# A minibinder against a TlpA family disulfide reductase

Our target is a TlpA family protein disulfide reductase from Acidobacteriota, a relative of thioredoxin.

Here is its sequence: MRTLSSISTKALVITGLFVSIFSSAHGQAPAAKAGSDAGQTRAVVTKIDEKALVDLLKPKGKPLLINFWATWCGPCREEFPDLVKIDREYKGKIDFITITLDFEEELTTGVPKFLAEMKAEMPTYLLITPDESQAISLIAKDWKGGLPFTILFDQTGGIAYSHQGVVKLETMKTALNKLIPAQETK

And here is the 68-residue minibinder we start from: DEEEEEREDKSFEELVRIMRERYEELRRRGMPSEEDVLKMLMEIARKYNVDVAEVRLLRKILEEMMKQ

The site on the target is built largely from loops: T71 and W72, L101 through F103, and K144 through L147. Helices contribute G74, P75, R77, E105, E106, E132, S133 and I136. Every structure and binding effect I describe is a computational prediction, not a measurement.

At the outset, the binder presents its second and third helices. Its L38, L41 and R59 lie against target F103, its A45, R46 and V52 lie against target W72, and its M42 and V55 touch both rings. Binder R56 and R59 form salt bridges with target E132 and E105, respectively.

Each mutant is made from, and compared with, the best design so far, which I call the working design.

## Helix 2 and the binder's loops

We begin with L41Q, and scoring it suggests poorer binding to the target. In helix 2, L41 rests against target F103; with glutamine there, the binder can't be placed reliably. A polar amide is probably a poor substitute for leucine beside a phenyl ring, so we keep L41.

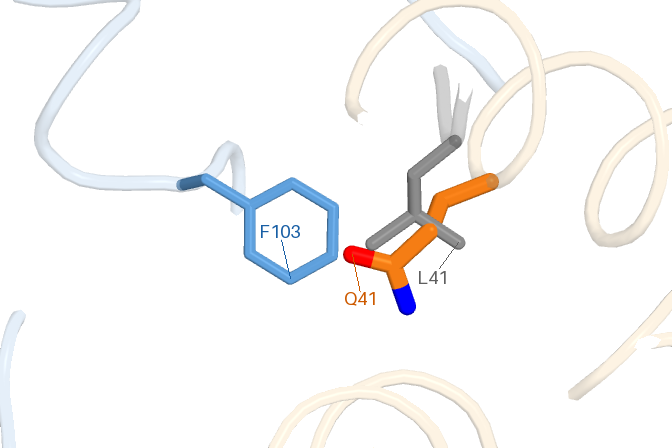
Here is L41Q beside target F103, with the old side chain gray, the new one orange and the target blue. Only one of the repeated predictions is pictured each time, with dashes for its possible hydrogen bonds; some don't hold up in repeat predictions, and the text doesn't count them.

D51N leaves us with a stronger predicted binder. This position, in the loop between helices 2 and 3, goes from grazing target W72 to grazing target G145. Elsewhere, binder R56 gains a hydrogen bond to the backbone of target D102. Removing the charge may help the binder settle, though such light contacts don't establish that. N51 joins the working design.

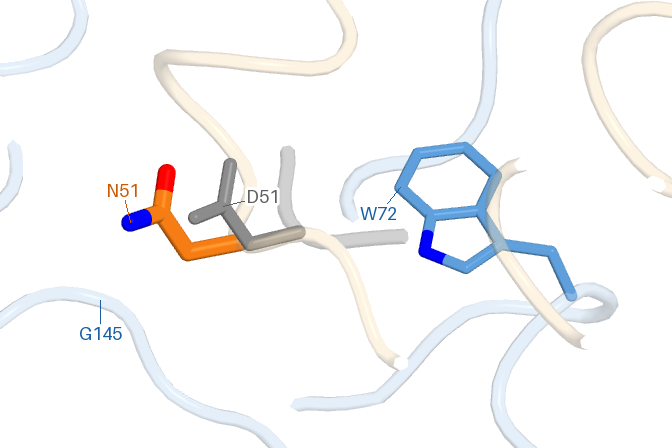
D51N is shown with target W72 and G145.

Honestly, the E5S mutant looks like a wash in the prediction. Position 5 is in the binder's N-terminal loop, where neither glutamate nor serine keeps a lasting contact with the target. We stay with E5.

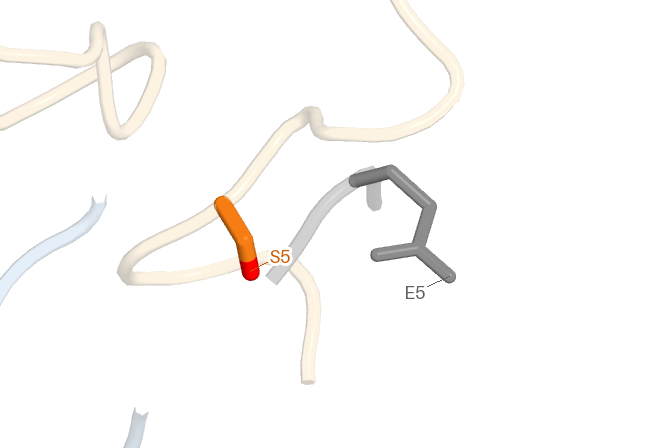
For E5S, the old binder is laid onto the new pose, with no target residue near enough to draw.

As long as R46I is included, the binder is expected to underperform the working design. R46, in helix 2, leans on target W72, and the isoleucine mutant has no dependable pose. Arginine's long chain and flat charged tip can lie along an aromatic ring, which a short, branched side chain may be unable to imitate. R46 stays.

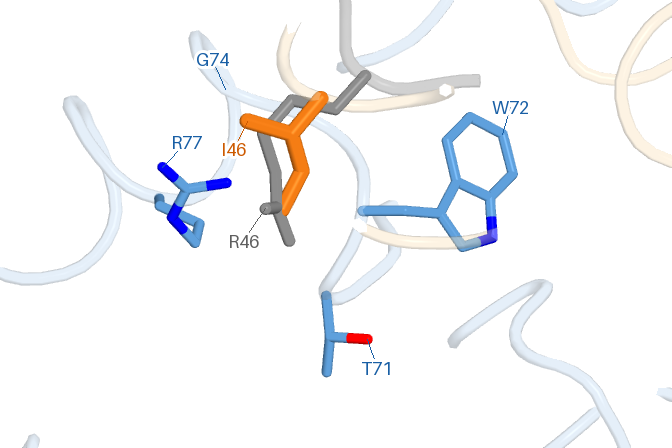
R46I appears with target T71, W72, G74 and R77.

V50T leaves the binder's modelled hold on the target tighter than the working design's. Valine and threonine both just brush target W72 from the connecting loop, but the binder shifts its position. Threonine keeps valine's shape while trading a methyl for a hydroxyl, although no particular contact explains the gain. We carry T50 forward.

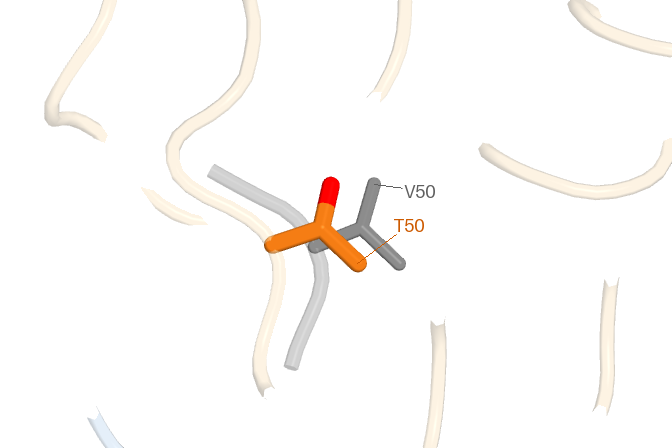
V50T is shown with no target residue close enough to include.

Scoring N51Q suggests poorer binding to the target. By now, binder N51 sits against target G145. Glutamine gives up that contact and only skims target W72 as the pose moves. Both side chains end in an amide, so I infer that the extra length fits badly beside this glycine-rich target loop. We keep N51.

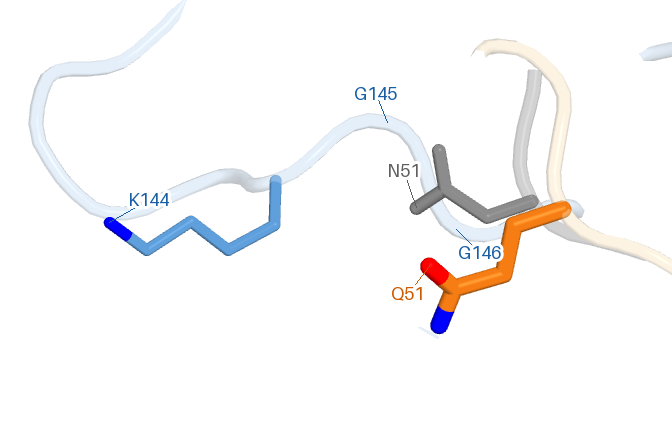
N51Q is seen beside target K144, G145 and G146.

## Around the target's W72 and F103

R59K leaves us with a weaker predicted binder. From helix 3, lysine still touches target F103 and still forms the salt bridge with target E105. But the pose shifts, and binder R46 comes off target W72. Charge alone is apparently not enough, and arginine's broader tip may help position the helix. R59 remains.

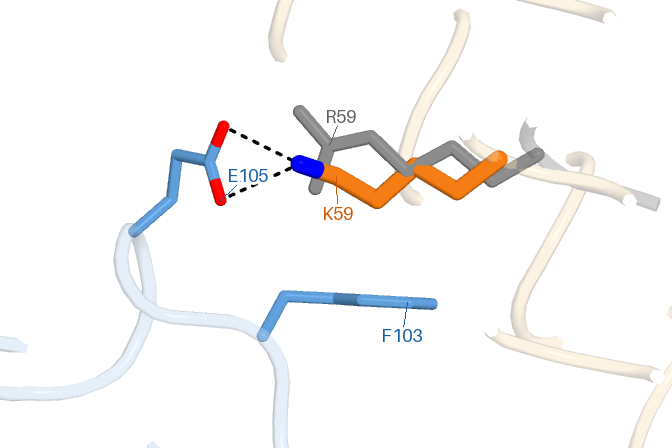
R59K is drawn with target F103 and E105.

Honestly, the mutant combining L41R and R46E looks like a big step backward in predicted binding. These helix 2 positions normally meet target F103 and W72, respectively, and now no trustworthy pose emerges. One swap puts charge into a hydrophobic contact, and the other reverses a charge beside tryptophan. Either could hurt, and we take neither.

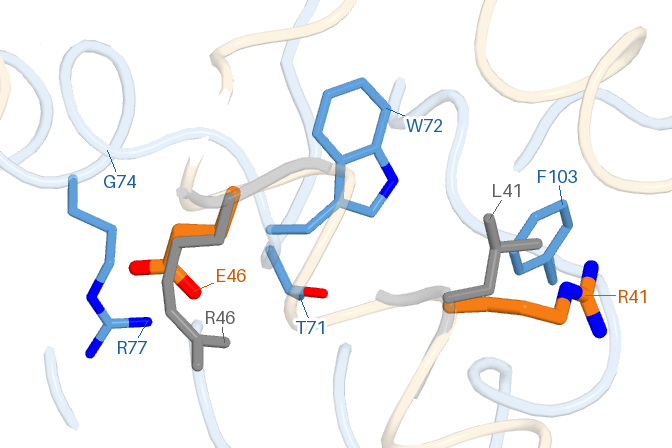
The L41R and R46E mutant is laid onto the earlier design's pose, with target T71, W72, G74, R77 and F103.

As long as E3V is the only swap, the binder is predicted to track the working design closely. The pose moves, but this N-terminal position has no persistent target contact before or after. E3 stays.

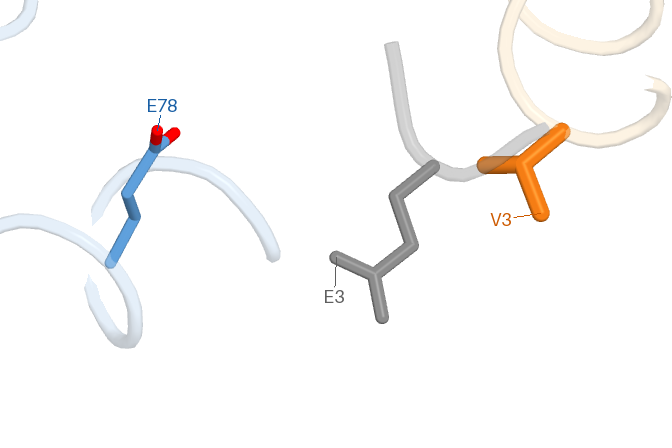
E3V is shown with target E78.

V55E leaves the computed hold on the target far looser. V55, in helix 3, nestles against both target W72 and F103, and the glutamate mutant finds no convincing placement. The likely cost is stripping water from a carboxylate to bury it against aromatic rings. We keep the valine.

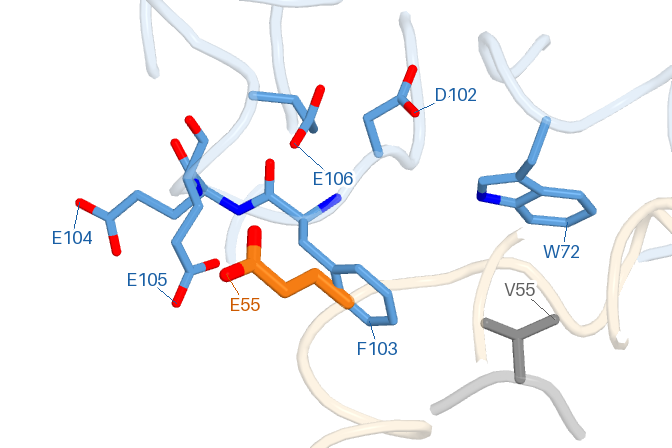
The V55E mutant is laid onto the earlier design's pose, with target W72, D102, F103, E104, E105 and E106.

## From the aromatic patch to its polar rim

Scoring M42Q together with A53R suggests better binding to the target. In helix 2, M42 touches target W72, F103 and E106; glutamine keeps the W72 contact and hydrogen bonds to E106. In helix 3, A53 has no steady partner, whereas arginine reaches target I136 and K144, hydrogen bonding to target S133 and the K144 backbone. The pose also shifts.

Both new side chains offer a carbon stem for packing and a polar tip for hydrogen bonding, which plausibly suits the rim of a hydrophobic patch. We can't divide the credit, and both enter the working design.

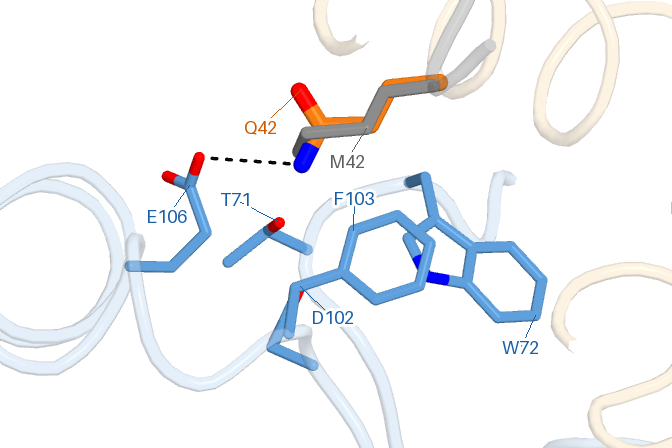
M42Q appears with target T71, W72, D102, F103 and E106.

V55M leaves the binder weaker in the prediction. Methionine touches target W72 and F103 as valine does, but binder Q42 loses its hydrogen bond to target E106, and binder R46 loses its packing against W72. Perhaps the longer side chain disturbs its neighbours in this pose. V55 stays.

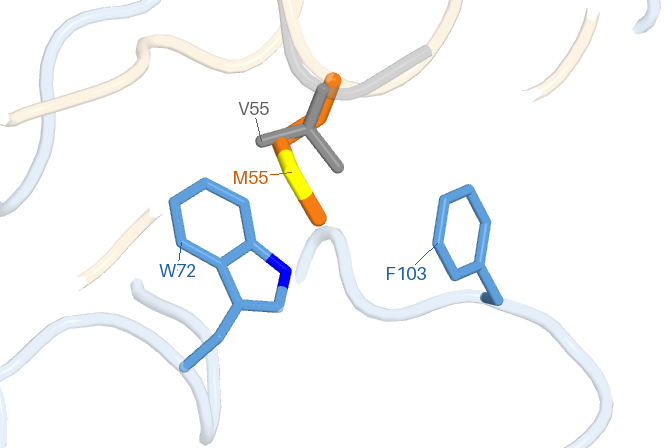
V55M is drawn with target W72 and F103.

Honestly, the L38M and R53A mutant looks like a large step backward in modelled binding. At position 38 in helix 2, methionine keeps leucine's contact with target F103 but drops the one with E105. Alanine gives up everything R53 does at target S133, I136 and K144. Again, binder Q42 loses its bond to target E106, and binder R46 leaves target W72. I suspect the missing arginine matters, but the swaps aren't separated here. We discard both.

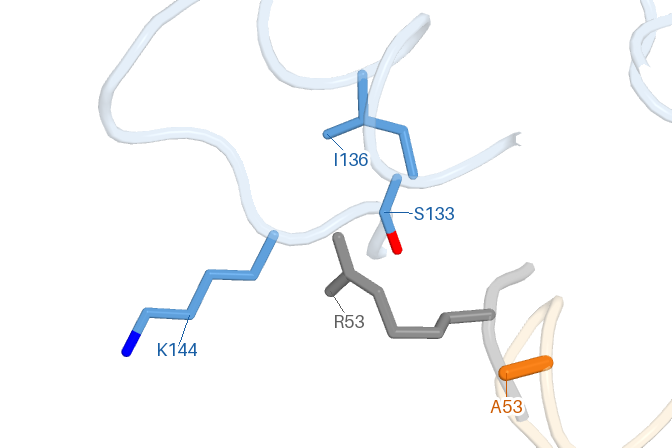
R53A is seen with target S133, I136 and K144.

As long as E5Y and L38F are included, the binder is expected to fall short of the working design. Y5 gives the N-terminal loop a contact with target G74, and F38 adds target E106 to leucine's partners, F103 and E105. So touching more of the target needn't help. A bulky ring may sit poorly beside those glutamates, but the contacts don't tell us which swap is responsible. Neither is kept.

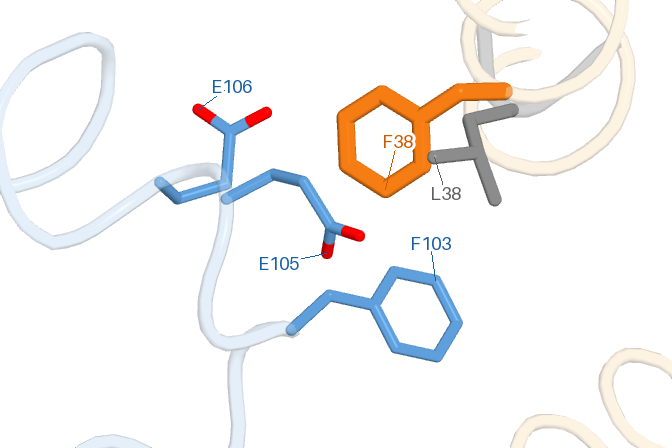
L38F is shown beside target F103, E105 and E106.

E2Y with Q42R leaves the predicted hold about as it was. Y2 just grazes target V166 from a previously unengaged N-terminal position. R42 stays against target W72 and replaces glutamine's hydrogen bond to target E106 with packing and a salt bridge. That may be an even trade, since charges pay to shed water. The working design keeps E2 and Q42.

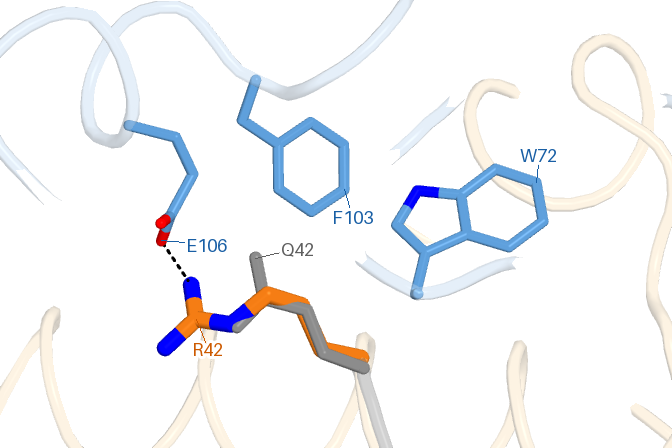
Q42R appears with target W72, F103 and E106.

## The N-terminal loop and the surface around W72

Scoring E4N suggests unchanged binding to the target. Neither side chain at this N-terminal position engages the target steadily, which probably explains the indifference. We leave E4 alone.

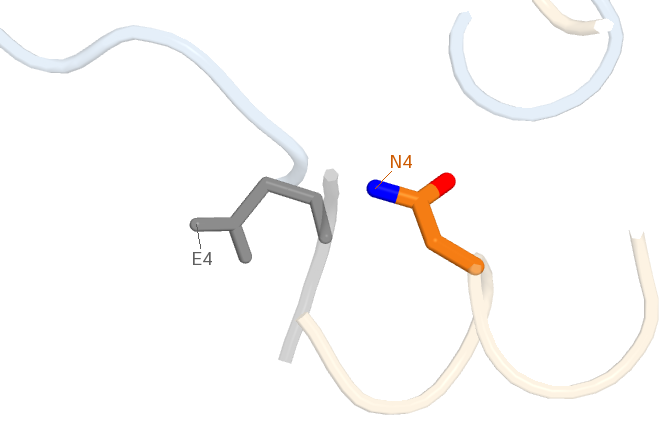
For E4N, the old binder is laid onto the new pose, and no target residue lies within drawing range.

E8Y and N49V together leave us with a stronger predicted binder. In the N-terminal loop, E8 has no steady partner, while Y8 rests on target P75, a familiar pairing of aromatic ring and proline. In the connecting loop, position 49 goes from brushing P75 to brushing target W72.

The pose shifts as well. Binder T50 now meets P75 and makes a backbone-to-backbone hydrogen bond with target L147, and binder N51 bonds to the backbone of target K144. In exchange, binder R46 and V52 lose their packing on target W72 and L147, respectively, and binder R53 loses its bond to target S133. The gain may come from reseating the connecting loop, but neither swap can claim it alone. We carry both forward.

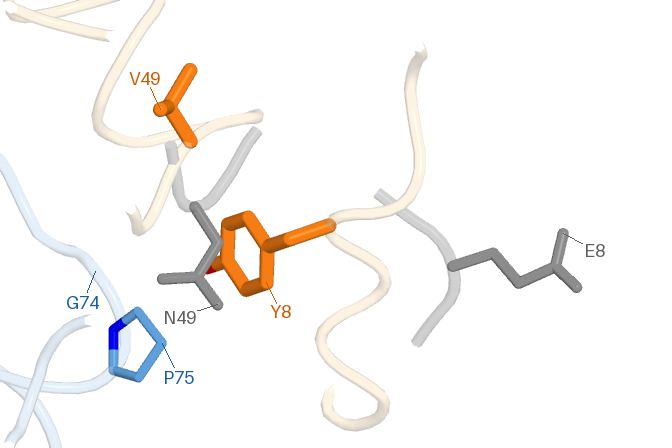
E8Y and N49V are shown with target G74 and P75, with the old binder laid onto the new pose.

Honestly, the E3V and V55M mutant looks like a wash for predicted binding. Position 3 still has no stable contact, and M55 still meets target W72 and F103. Binder V49 gains packing on W72, while binder Q42 loses the contact it has by now with F103. Recall that V55M alone costs something in an earlier design. The shifted pose may accommodate methionine better, though E3V complicates the comparison. We adopt neither.

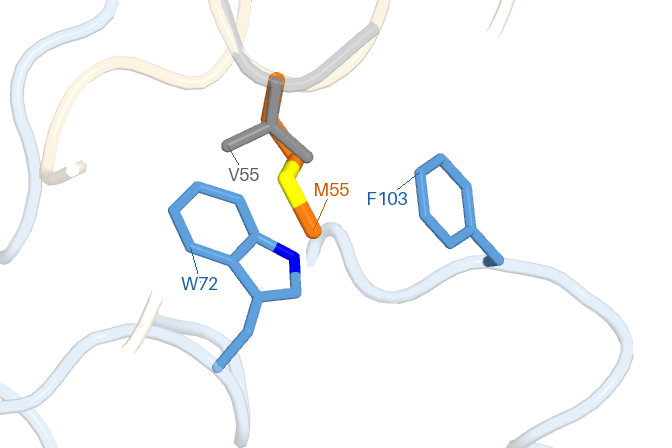
V55M is seen in this mutant with target W72 and F103.

## The interface as a whole

The best design carries E8Y, M42Q, N49V, V50T, D51N and A53R. It is predicted to bind far better than the starting design, and its interface is modelled with confidence.

Here is its sequence: DEEEEERYDKSFEELVRIMRERYEELRRRGMPSEEDVLKMLQEIARKYVTNVREVRLLRKILEEMMKQ

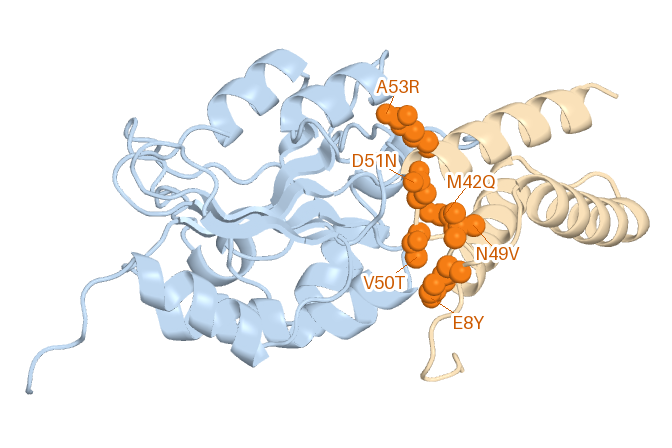
The whole final complex has the target in pale blue, the binder in pale orange and the side chains that differ from the start as orange spheres.

So what does this target want? First, the predictions favor modestly sized hydrophobic side chains over its W72 and F103, supplied by binder L38, L41, A45, V52 and V55.

Around that patch, they favor long polar side chains. Binder Q42 hydrogen bonds to target E106, and arginine appears acceptable there too. Binder R56 and R59 pair with target E132 and E105, while R53 reaches target I136 and the K144 backbone. Binder R46 ends up against target R77, despite the like charge, with its backbone bonded to that of W72.

In the connecting loop, they favor small, neutral polar residues, T50 and N51, which hydrogen bond to the target backbone at L147 and K144. Binder Y8, on target P75, is favored in company with V49, though neither is tested alone.

Finally, the predictions argue against a polar side chain at binder position 41, an acid at 55, isoleucine at 46, glutamine at 51 and lysine at 59. Methionine at 55 offers no gain, and replacements for L38 appear only in pairs that fare worse. Single swaps at positions 3 to 5 change little, so the predicted hold depends mainly on covering the aromatic patch and meeting the polar groups around it.